User: The target is a restriction endonuclease type IV Mrr domain-containing protein from an unclassified Richelia: MLEVKNNYYLIADEYGTPELKISNLLRAFSSCPQKLGEGYKEVGLGLFTDEPQLSFLDFYLKQGEKLIIGEIRNYPVLNLDVATSIQEELKVSMQEANAQEAILIVPSIVSTEIQDYLKQHNIIVWDIEDIQVIEEIRNNLIKETVPIQQLAHA

The starting design is a 66-residue minibinder: MKTFEEAREEAKNKIEKAMKEFKEDYKKKHGKDPTFEEEDAFWNYVESIYYPPYDKVKKQYRKERR

A model of the two together, with the target as the first chain:
């Protein structure tokens, strides 16, 4: 049995690049950020933000007073050379955004060793397995909103 | 040549306008708001049109910052 059954977030097609597809997945949580994680008060995309200092980011999360910046990178393999490069880039982005933490989303399997390296630099990896969990949560959100609309209408 | 912020605002405004018009037309025709699934599907369609030009400028902007 394949561990990654749904290739939707791995490929570019008529629905967009992997980056766009993941951005759209995150957009579903703008009205319920707490579903992505405990304490999240906001999920935003750089494209749509009203905060100019956040506009260059792919996404961001607000957890209480803490700003977490987010970047999506379609790396087929996230090895140490690539991880070092993105770590340096994200350090600058965290400084510019006045953030202490970043999330890097990668639609591939990322080794524990690379995740640990990035965590030392305050960068949390969400890999393809995490994307699949988030998609399952988004699908349940769709079910929850449909029953409200079907049941009652003022 | 468009700046990053000009490309971002253009894409944002085009997507938001298309979504607003979609929801208004839908409500006029059906007497109710679109479902979450219908709204999400149209959003993906609209982004497939307006996101690529913005993405191209964004990638160049990131390249210049390195």
């Amino acid at each position: 049995m394949l561990e990654v059954k749904n290739n939707y977030y791995l490929i570019a097609d008529e629905y967009g690049t992997p980056e766009l597809k993941i951005s759209n997945l995150l957009r579903a949580f703008s009205s319920c950020p707490q579903k992505l994680g405990e304490g999240y008060k906001e999920v935003g995309l750089g494209l749509f933000t009203d905060e100019p200092q956040l506009s260059f980011l792919d996404f961001y999360l607000k957890q209480g007073e803490k700003l977490i910046i987010g970047e999506i990178r379609n790396y087929p393999v996230l090895n140490l050379d690539v991880a070092t490069s993105i770590q340096e880039e994200l350090k600058v982005s965290m400084q510019e955004a006045n953030a202490q933490e970043a999330i890097l989303i990668v639609p591939s399997i990322v080794s524990t060793e690379i995740q640990d390296y990035l965590k030392q630099h305050n960068i949390i990896v969400w890999d393809i397995e995490d994307i699949q969990v988030i998609e399952e949560i988004r699908n349940n959100l769709i079910k929850e909103t449909v029953p409200i609309q079907q049941l009652a209408h003022a | 040549m468009k700046t990053f912020e000009e490309a971002r605002e253009e894409a944002k405004n085009k997507i938001e306008k298309a979504m607003k018009e979609f929801k208004e037309d839908y409500k006029k025709k059906h007497g109710k708001d679109p479902t979450f699934e219908e709204e999400d599907a149209f959003w993906n369609y609209v982004e497939s049109i307006y996101y690529p030009p913005y993405d191209k400028v964004k990638k160049q902007y990131r390249k210049e910052r390195r």

Where does it sit?

Expert: Its two helices lie across a site that includes the target's helical residues L20, N24, R27, L47, F48 and I142, along with F56 in a loop and D58 and E71 in strands. All structures here are computed, and each substitution's effect is inferred from a prediction model's score for the interface, not measured. Each mutant is built on and compared with the best design so far, the reference.

User: What does R8K do?

Expert: Predicted affinity falls. In binder helix 1, R8 hydrogen-bonds to the backbone of target G46, L47 and T49. Lysine keeps the charge and still rests against target L47 and S55, but bonds only to T49. Arginine's branched tip probably reaches more backbone oxygens than a single amine can.

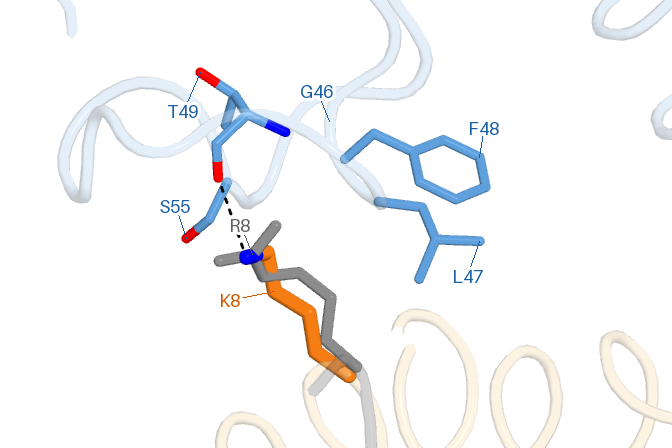
R8K near target G46, L47 and T49, with the old side chain gray, the new one orange and target residues blue. Throughout, dashed lines are the polar contacts of just the one model drawn; the discussion ignores those that don't recur across predictions.

User: What about Y54W+Y61W?

Expert: This mutant is far inferior by the score. In helix 2, Y54 lies against target L47 and Y61 against target F56. With two tryptophans, the binder cannot be placed reliably. The larger rings may not fit, but neither can be blamed individually.

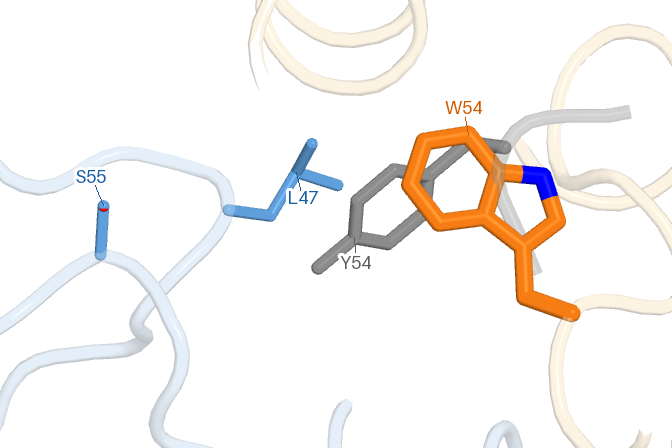
Y54W overlaid on the reference pose, beside target L47 and S55.

User: And E5T+W43D?

Expert: Predicted affinity decreases. E5 in helix 1 only grazes target S55, and threonine makes no lasting contact. W43 in helix 2 lies against target R27 and F48, whereas aspartate forms just a salt bridge to R27, and binder D40 loses its own. Losing the ring's packing is a plausible cause, though the substitutions are not separated.

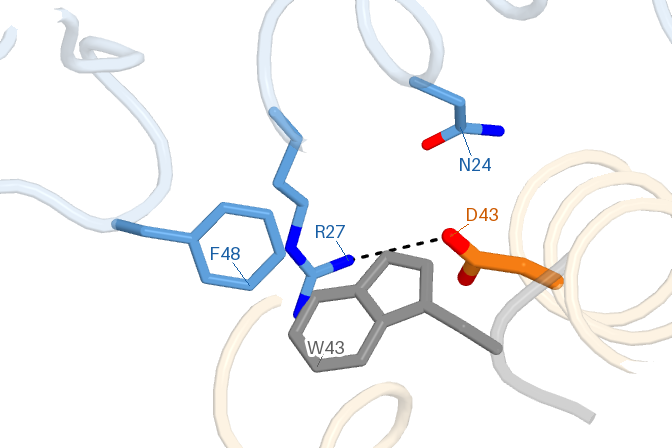
W43D with target N24, R27 and F48.

User: How does R62M fare?

Expert: Predicted affinity is about unchanged, so R62 stays. Near the end of helix 2, it forms salt bridges with target D58 and E71 but sits close to the positive target R73. Methionine gives up both attraction and repulsion and touches target F56, changes that may cancel out.

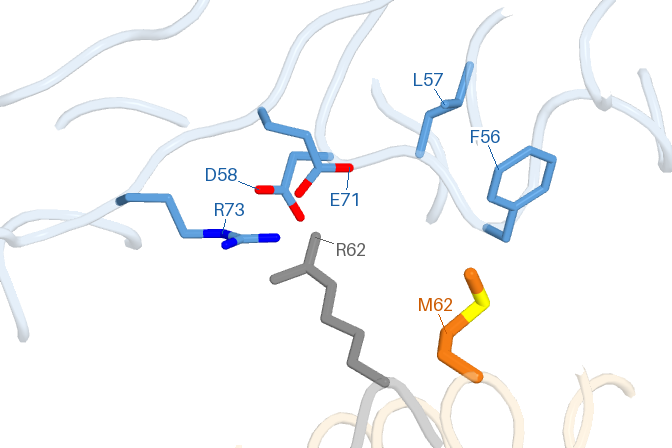
R62M among target F56, D58, E71 and R73.

User: What happens with N44S+E47M?

Expert: Predicted affinity rises, and this becomes the reference. Both original helix 2 residues hydrogen-bond to target N24, and E47 also touches target L20. Now S44 hardly reaches N24, while M47 nestles against target L20, N24 and F48. Binder E39 also gains a salt bridge to target R27. Methionine probably suits this largely nonpolar patch better than a carboxylate, although this pair alone cannot assign the credit.

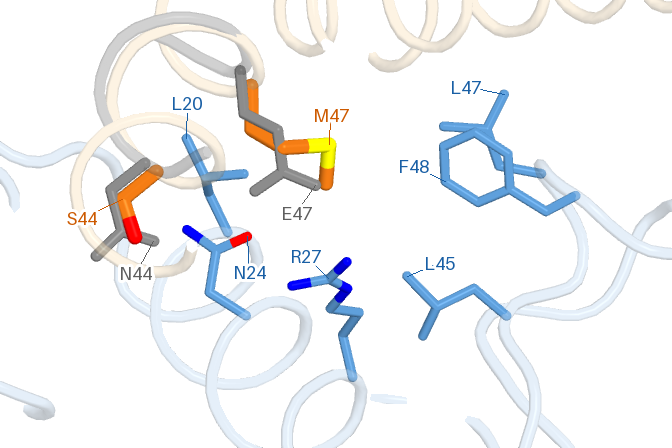
N44S+E47M near target L20, N24 and F48.

User: What does F36K do?

Expert: It makes a poorer predicted binder. Early in helix 2, F36 contacts target A28 and I142. Lysine loses that packing and brings a positive charge near target R27, which is likely unfavorable. New contacts from binder Y61 and R62 to target F56 apparently do not compensate.

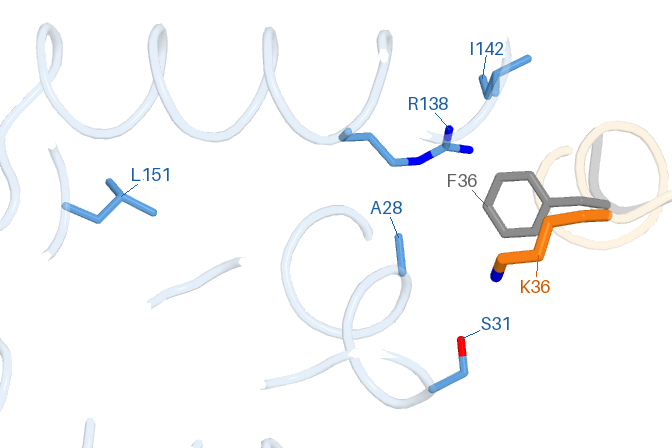
F36K near target A28, R138 and I142.

User: And E39L?

Expert: The mutant is superior by the score, so L39 is carried forward. This helix 2 position gives up its salt bridge to target R27, and leucine has no stable target contact. Elsewhere, binder S44 gains a hydrogen bond to target N24 as binder W43 loses one, and binder Y51 gains packing and a hydrogen bond with target S23. The benefit may be indirect, since leucine's own contacts do not explain it.

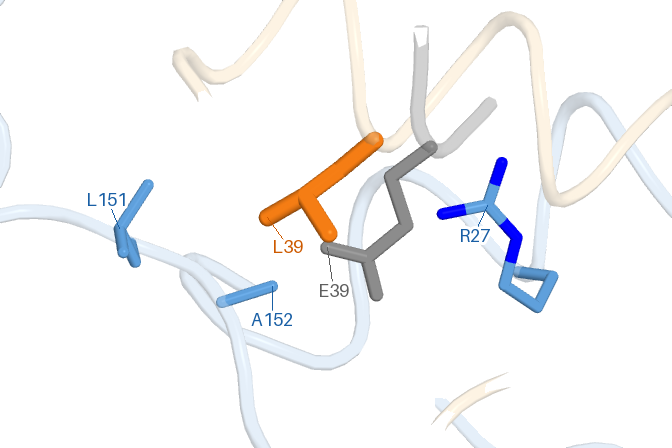
E39L with target R27, L151 and A152.

User: How about E37K+Y61E?

Expert: Predicted affinity increases, and both substitutions join the reference. These helix 2 positions keep their partners, target I142 for residue 37 and target F56 for residue 61. However, binder K58 now lies against F56 and hydrogen-bonds to the backbone of target F56 and L57, while binder R65 loses its salt bridge to target E96. A closer fit to that target loop may be the reason, but neither substitution is isolated.

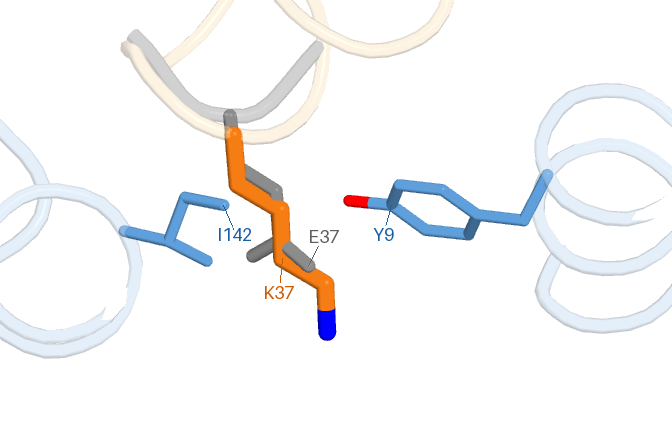
E37K beside target Y9 and I142.

User: What comes of S48F+Y54V?

Expert: Predicted affinity falls sharply. In helix 2, S48 only brushes target L20, and the new phenylalanine reaches target Y15. Valine, though, loses the contact Y54 makes with target L47. Binder S44 and Y51 also lose their hydrogen bonds to target N24 and S23. Added bulk at 48, lost reach at 54, or both could be responsible.

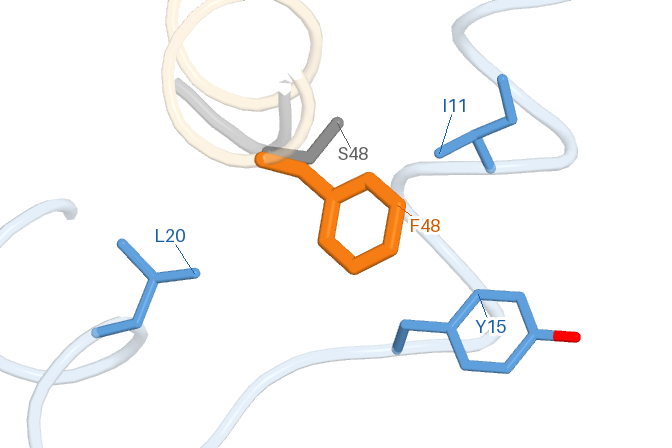
S48F near target I11, Y15 and L20.

User: What about F36L?

Expert: The score is much the same, and F36 stays. In this reference it packs against target L141, I142 and L151 and shares a backbone hydrogen bond with target V146. Leucine retains only I142. Binder D40 and P52 gain packing on target R138 and L20, respectively, while binder M47 loses target F48. The large ring appears dispensable.

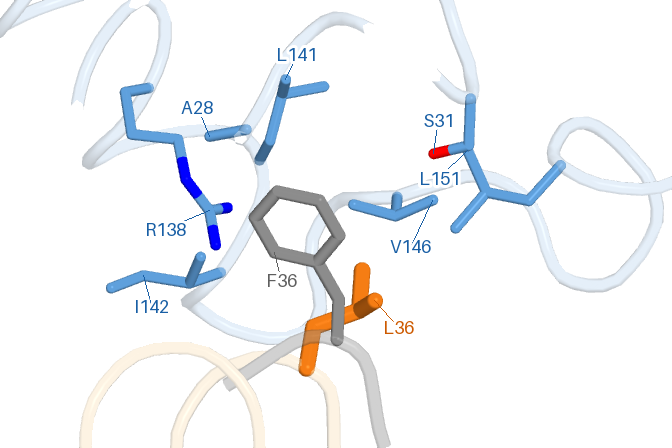
F36L among target L141, I142, V146 and L151.

User: And D40Q+D55K?

Expert: This is a poorer predicted binder. In helix 2, D40 forms salt bridges with target R27 and R138, whereas neutral glutamine just touches target A28. Binder position 55 trades a faint contact with target E19 for a salt bridge to target D58. That gain may be outweighed by the lost bridges and the lost hydrogen bonds of binder S44 and Y51.

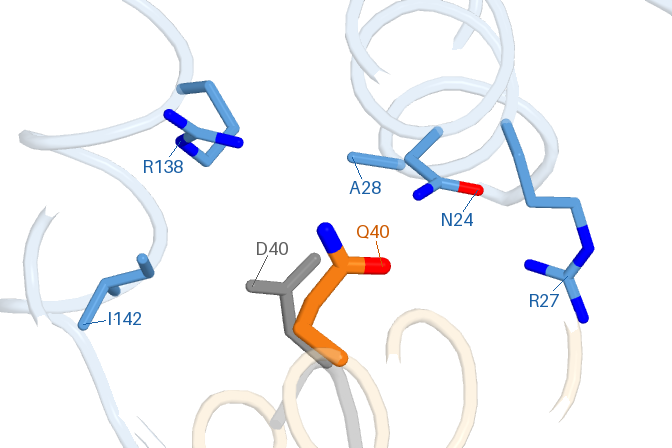
D40Q with target R27, A28 and R138.

User: How does A11M+D40F fare?

Expert: Predicted affinity decreases greatly. A11 in helix 1 is scarcely in touch with target L47, while D40 pairs with the two target arginines. The mutant has no dependable placement, so its contacts offer no explanation. Crowding by either larger side chain is possible, as is a cost from the lost charge.

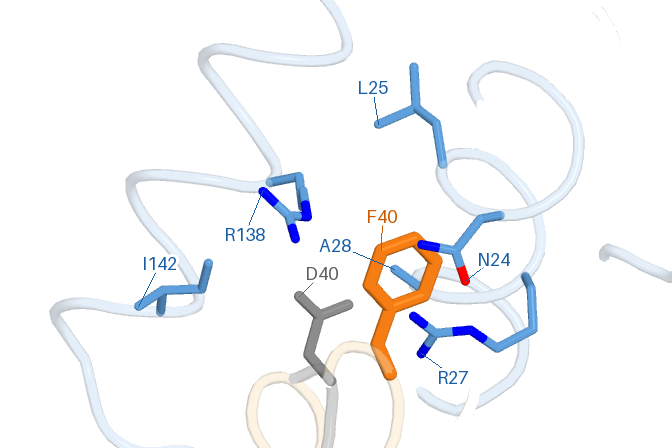
D40F overlaid on the reference pose, near target R27, A28 and R138.

User: What does F36S do?

Expert: Predicted affinity holds roughly level, leaving the reference unchanged. Serine touches target I142 and I148 in place of the ring's broader contacts. As with leucine, binder P52 gains target L20 and binder M47 loses target F48. Even a small polar residue seems acceptable at 36.

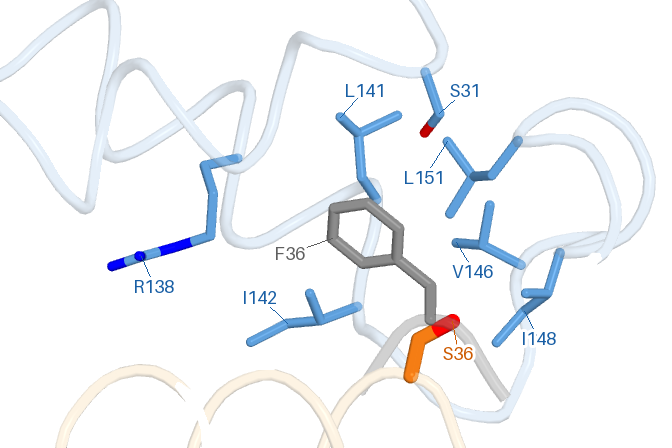
F36S near target L141, I142 and I148.

User: And F36K+E61Y?

Expert: By the score, it is far inferior. Lysine abandons the packing around target I142 and only skims target A28. The restored Y61 touches target F56 as glutamate does, but binder K58 loses its hydrogen bond to that residue's backbone, and binder Y51 leaves target S23. Some contacts appear, including binder R65's bridge to target E96. Since leucine and serine are tolerated at 36, positive charge near the target's arginines is a likelier problem than the missing ring, and E61Y may add to the cost.

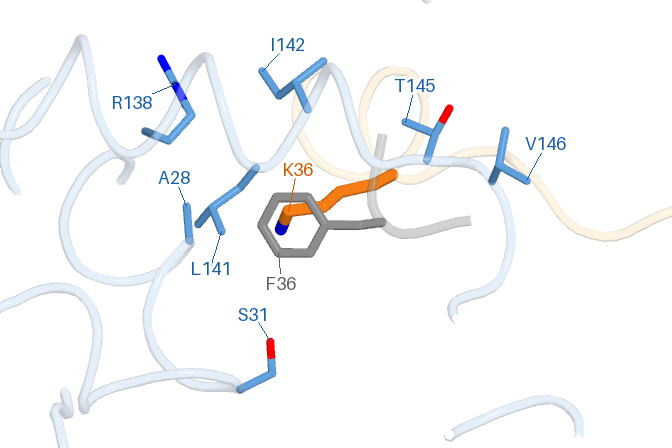
F36K with target A28, R138, L141 and I142.

User: What happens with M47E?

Expert: Predicted affinity falls steeply. M47 sits against target L20, S23, N24 and F48, and restoring glutamate leaves no convincing binding arrangement. This single change shows that methionine matters in the reference, probably because burying a charge beside leucine and phenylalanine is costly.

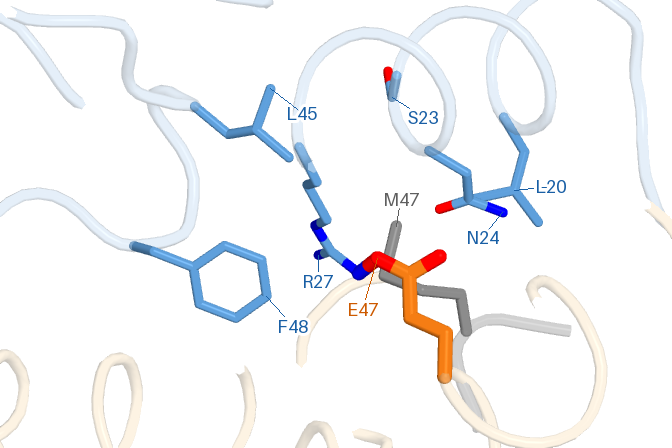
M47E among target L20, S23, N24 and F48.

User: What about F42A+M47R?

Expert: It is a much poorer predicted binder. Its position on the target is uncertain, so no new contacts can be read. Arginine at 47 may suit the patch at target L20 and F48 as badly as glutamate does. F42 in helix 2 has no consistent target contact but could support the binder's fold, so its loss may also count.

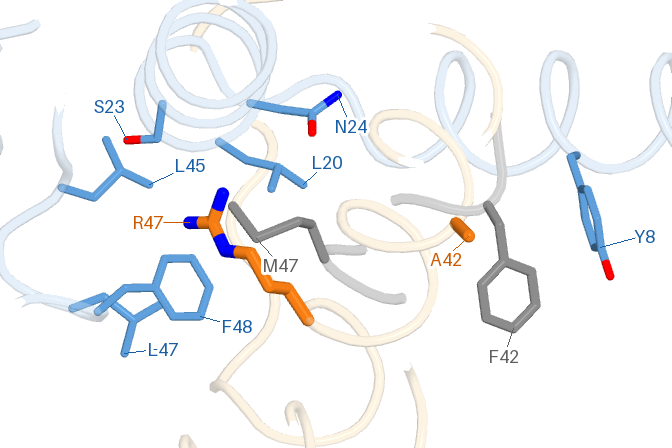
F42A+M47R overlaid on the reference pose, with target L20, N24 and F48.

User: How about F4L+R62A?

Expert: Predicted affinity decreases. F4 in helix 1 rests on target S55 and F56, while R62 touches target F56 and R73 and bridges to target D58 and E71. Neither replacement holds a target contact, and binder K58 loses its grip on the loop at target F56 and L57. Either substitution could contribute.

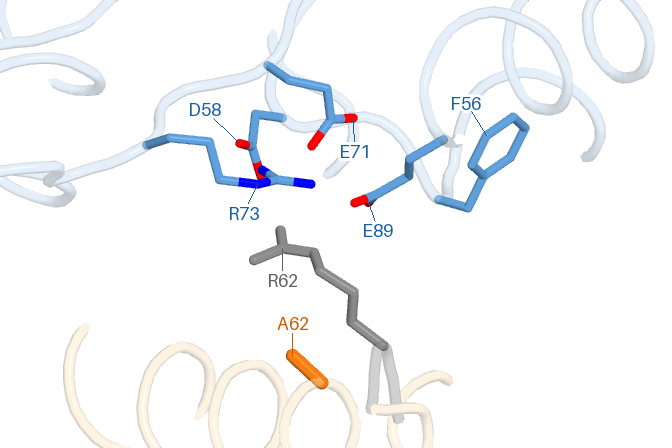
R62A near target F56, D58, E71 and R73.

User: And F4L alone?

Expert: This mutant is far inferior by the score. Leucine fails to keep the contacts with target S55 and F56. Binder K58 also loses its packing on F56 and its bond to the target L57 backbone, and binder S44 its bond to target N24. Hydrophobicity alone seems insufficient at 4, where the ring's reach and flat face probably matter. The contacts do not explain why the loss is milder alongside R62A.

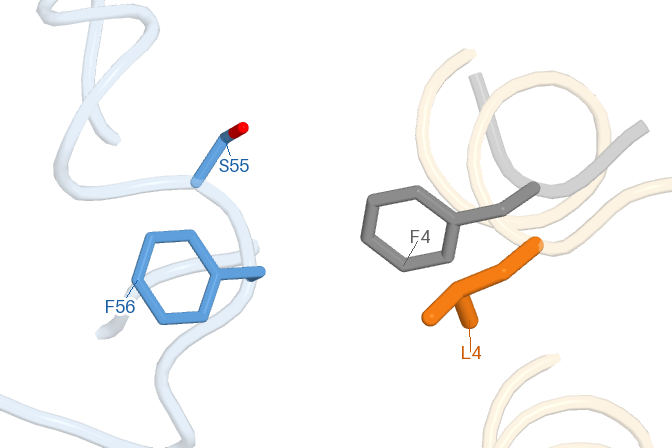
F4L beside target S55 and F56.

User: What does D40Y+S44N do?

Expert: Predicted affinity is about the same, and the reference stands. Tyrosine gives up the salt bridges to target R27 and R138, but lies against target N24, A28, R138 and I142, with hydrogen bonds to R138 and the N24 backbone. Binder N44 bonds to N24 as serine does and adds packing, while binder Y51 shifts from target S23 to E19. The new contacts may offset the lost ones, so neither an aromatic ring nor a missing charge at 40 is always harmful.

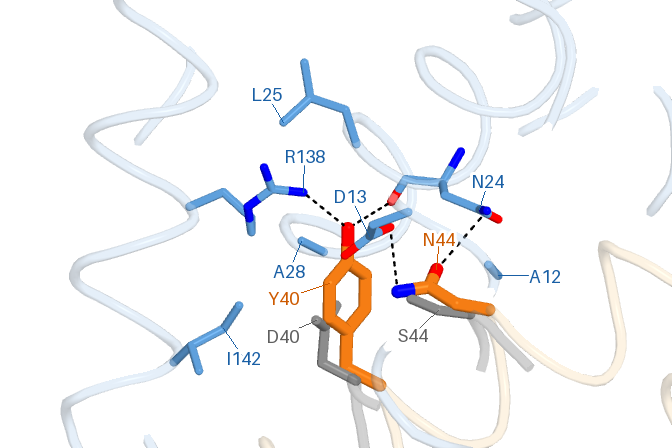
D40Y+S44N with target N24, A28, R138 and I142.

User: Which design is best overall?

Expert: The one carrying E37K+E39L+N44S+E47M+Y61E, a far better predicted binder than the start, with a confidently modelled interface: MKTFEEAREEAKNKIEKAMKEFKEDYKKKHGKDPTFKELDAFWSYVMSIYYPPYDKVKKQERKERR

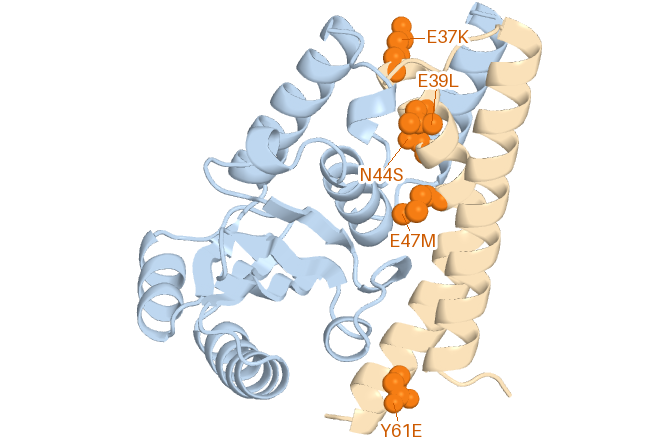
The final complex, with the target pale blue, the binder pale orange and the side chains that differ from the start as orange spheres.

User: What does this target want from a binder?

Expert: The predictions most clearly favor phenylalanine at binder position 4 against target S55 and F56, arginine at 8 for the backbone around target L47, and nonpolar methionine at 47 against target L20 and F48. Paired substitutions suggest, less firmly, keeping W43 against target R27 and F48, and Y54 against target L47. Position 40 can meet target R138 with aspartate's charge or, alongside N44, with tyrosine's packing and hydrogen bonding.

They also favor L39 and the K37 and E61 pair, possibly because binder Y51 and K58 then engage the target more closely. Position 36 accepts leucine or serine, and 62 accepts methionine in the starting design. The changes to avoid are lysine at 8 or 36, a charge at 47, leucine at 4, and tryptophans at 54 and 61 together.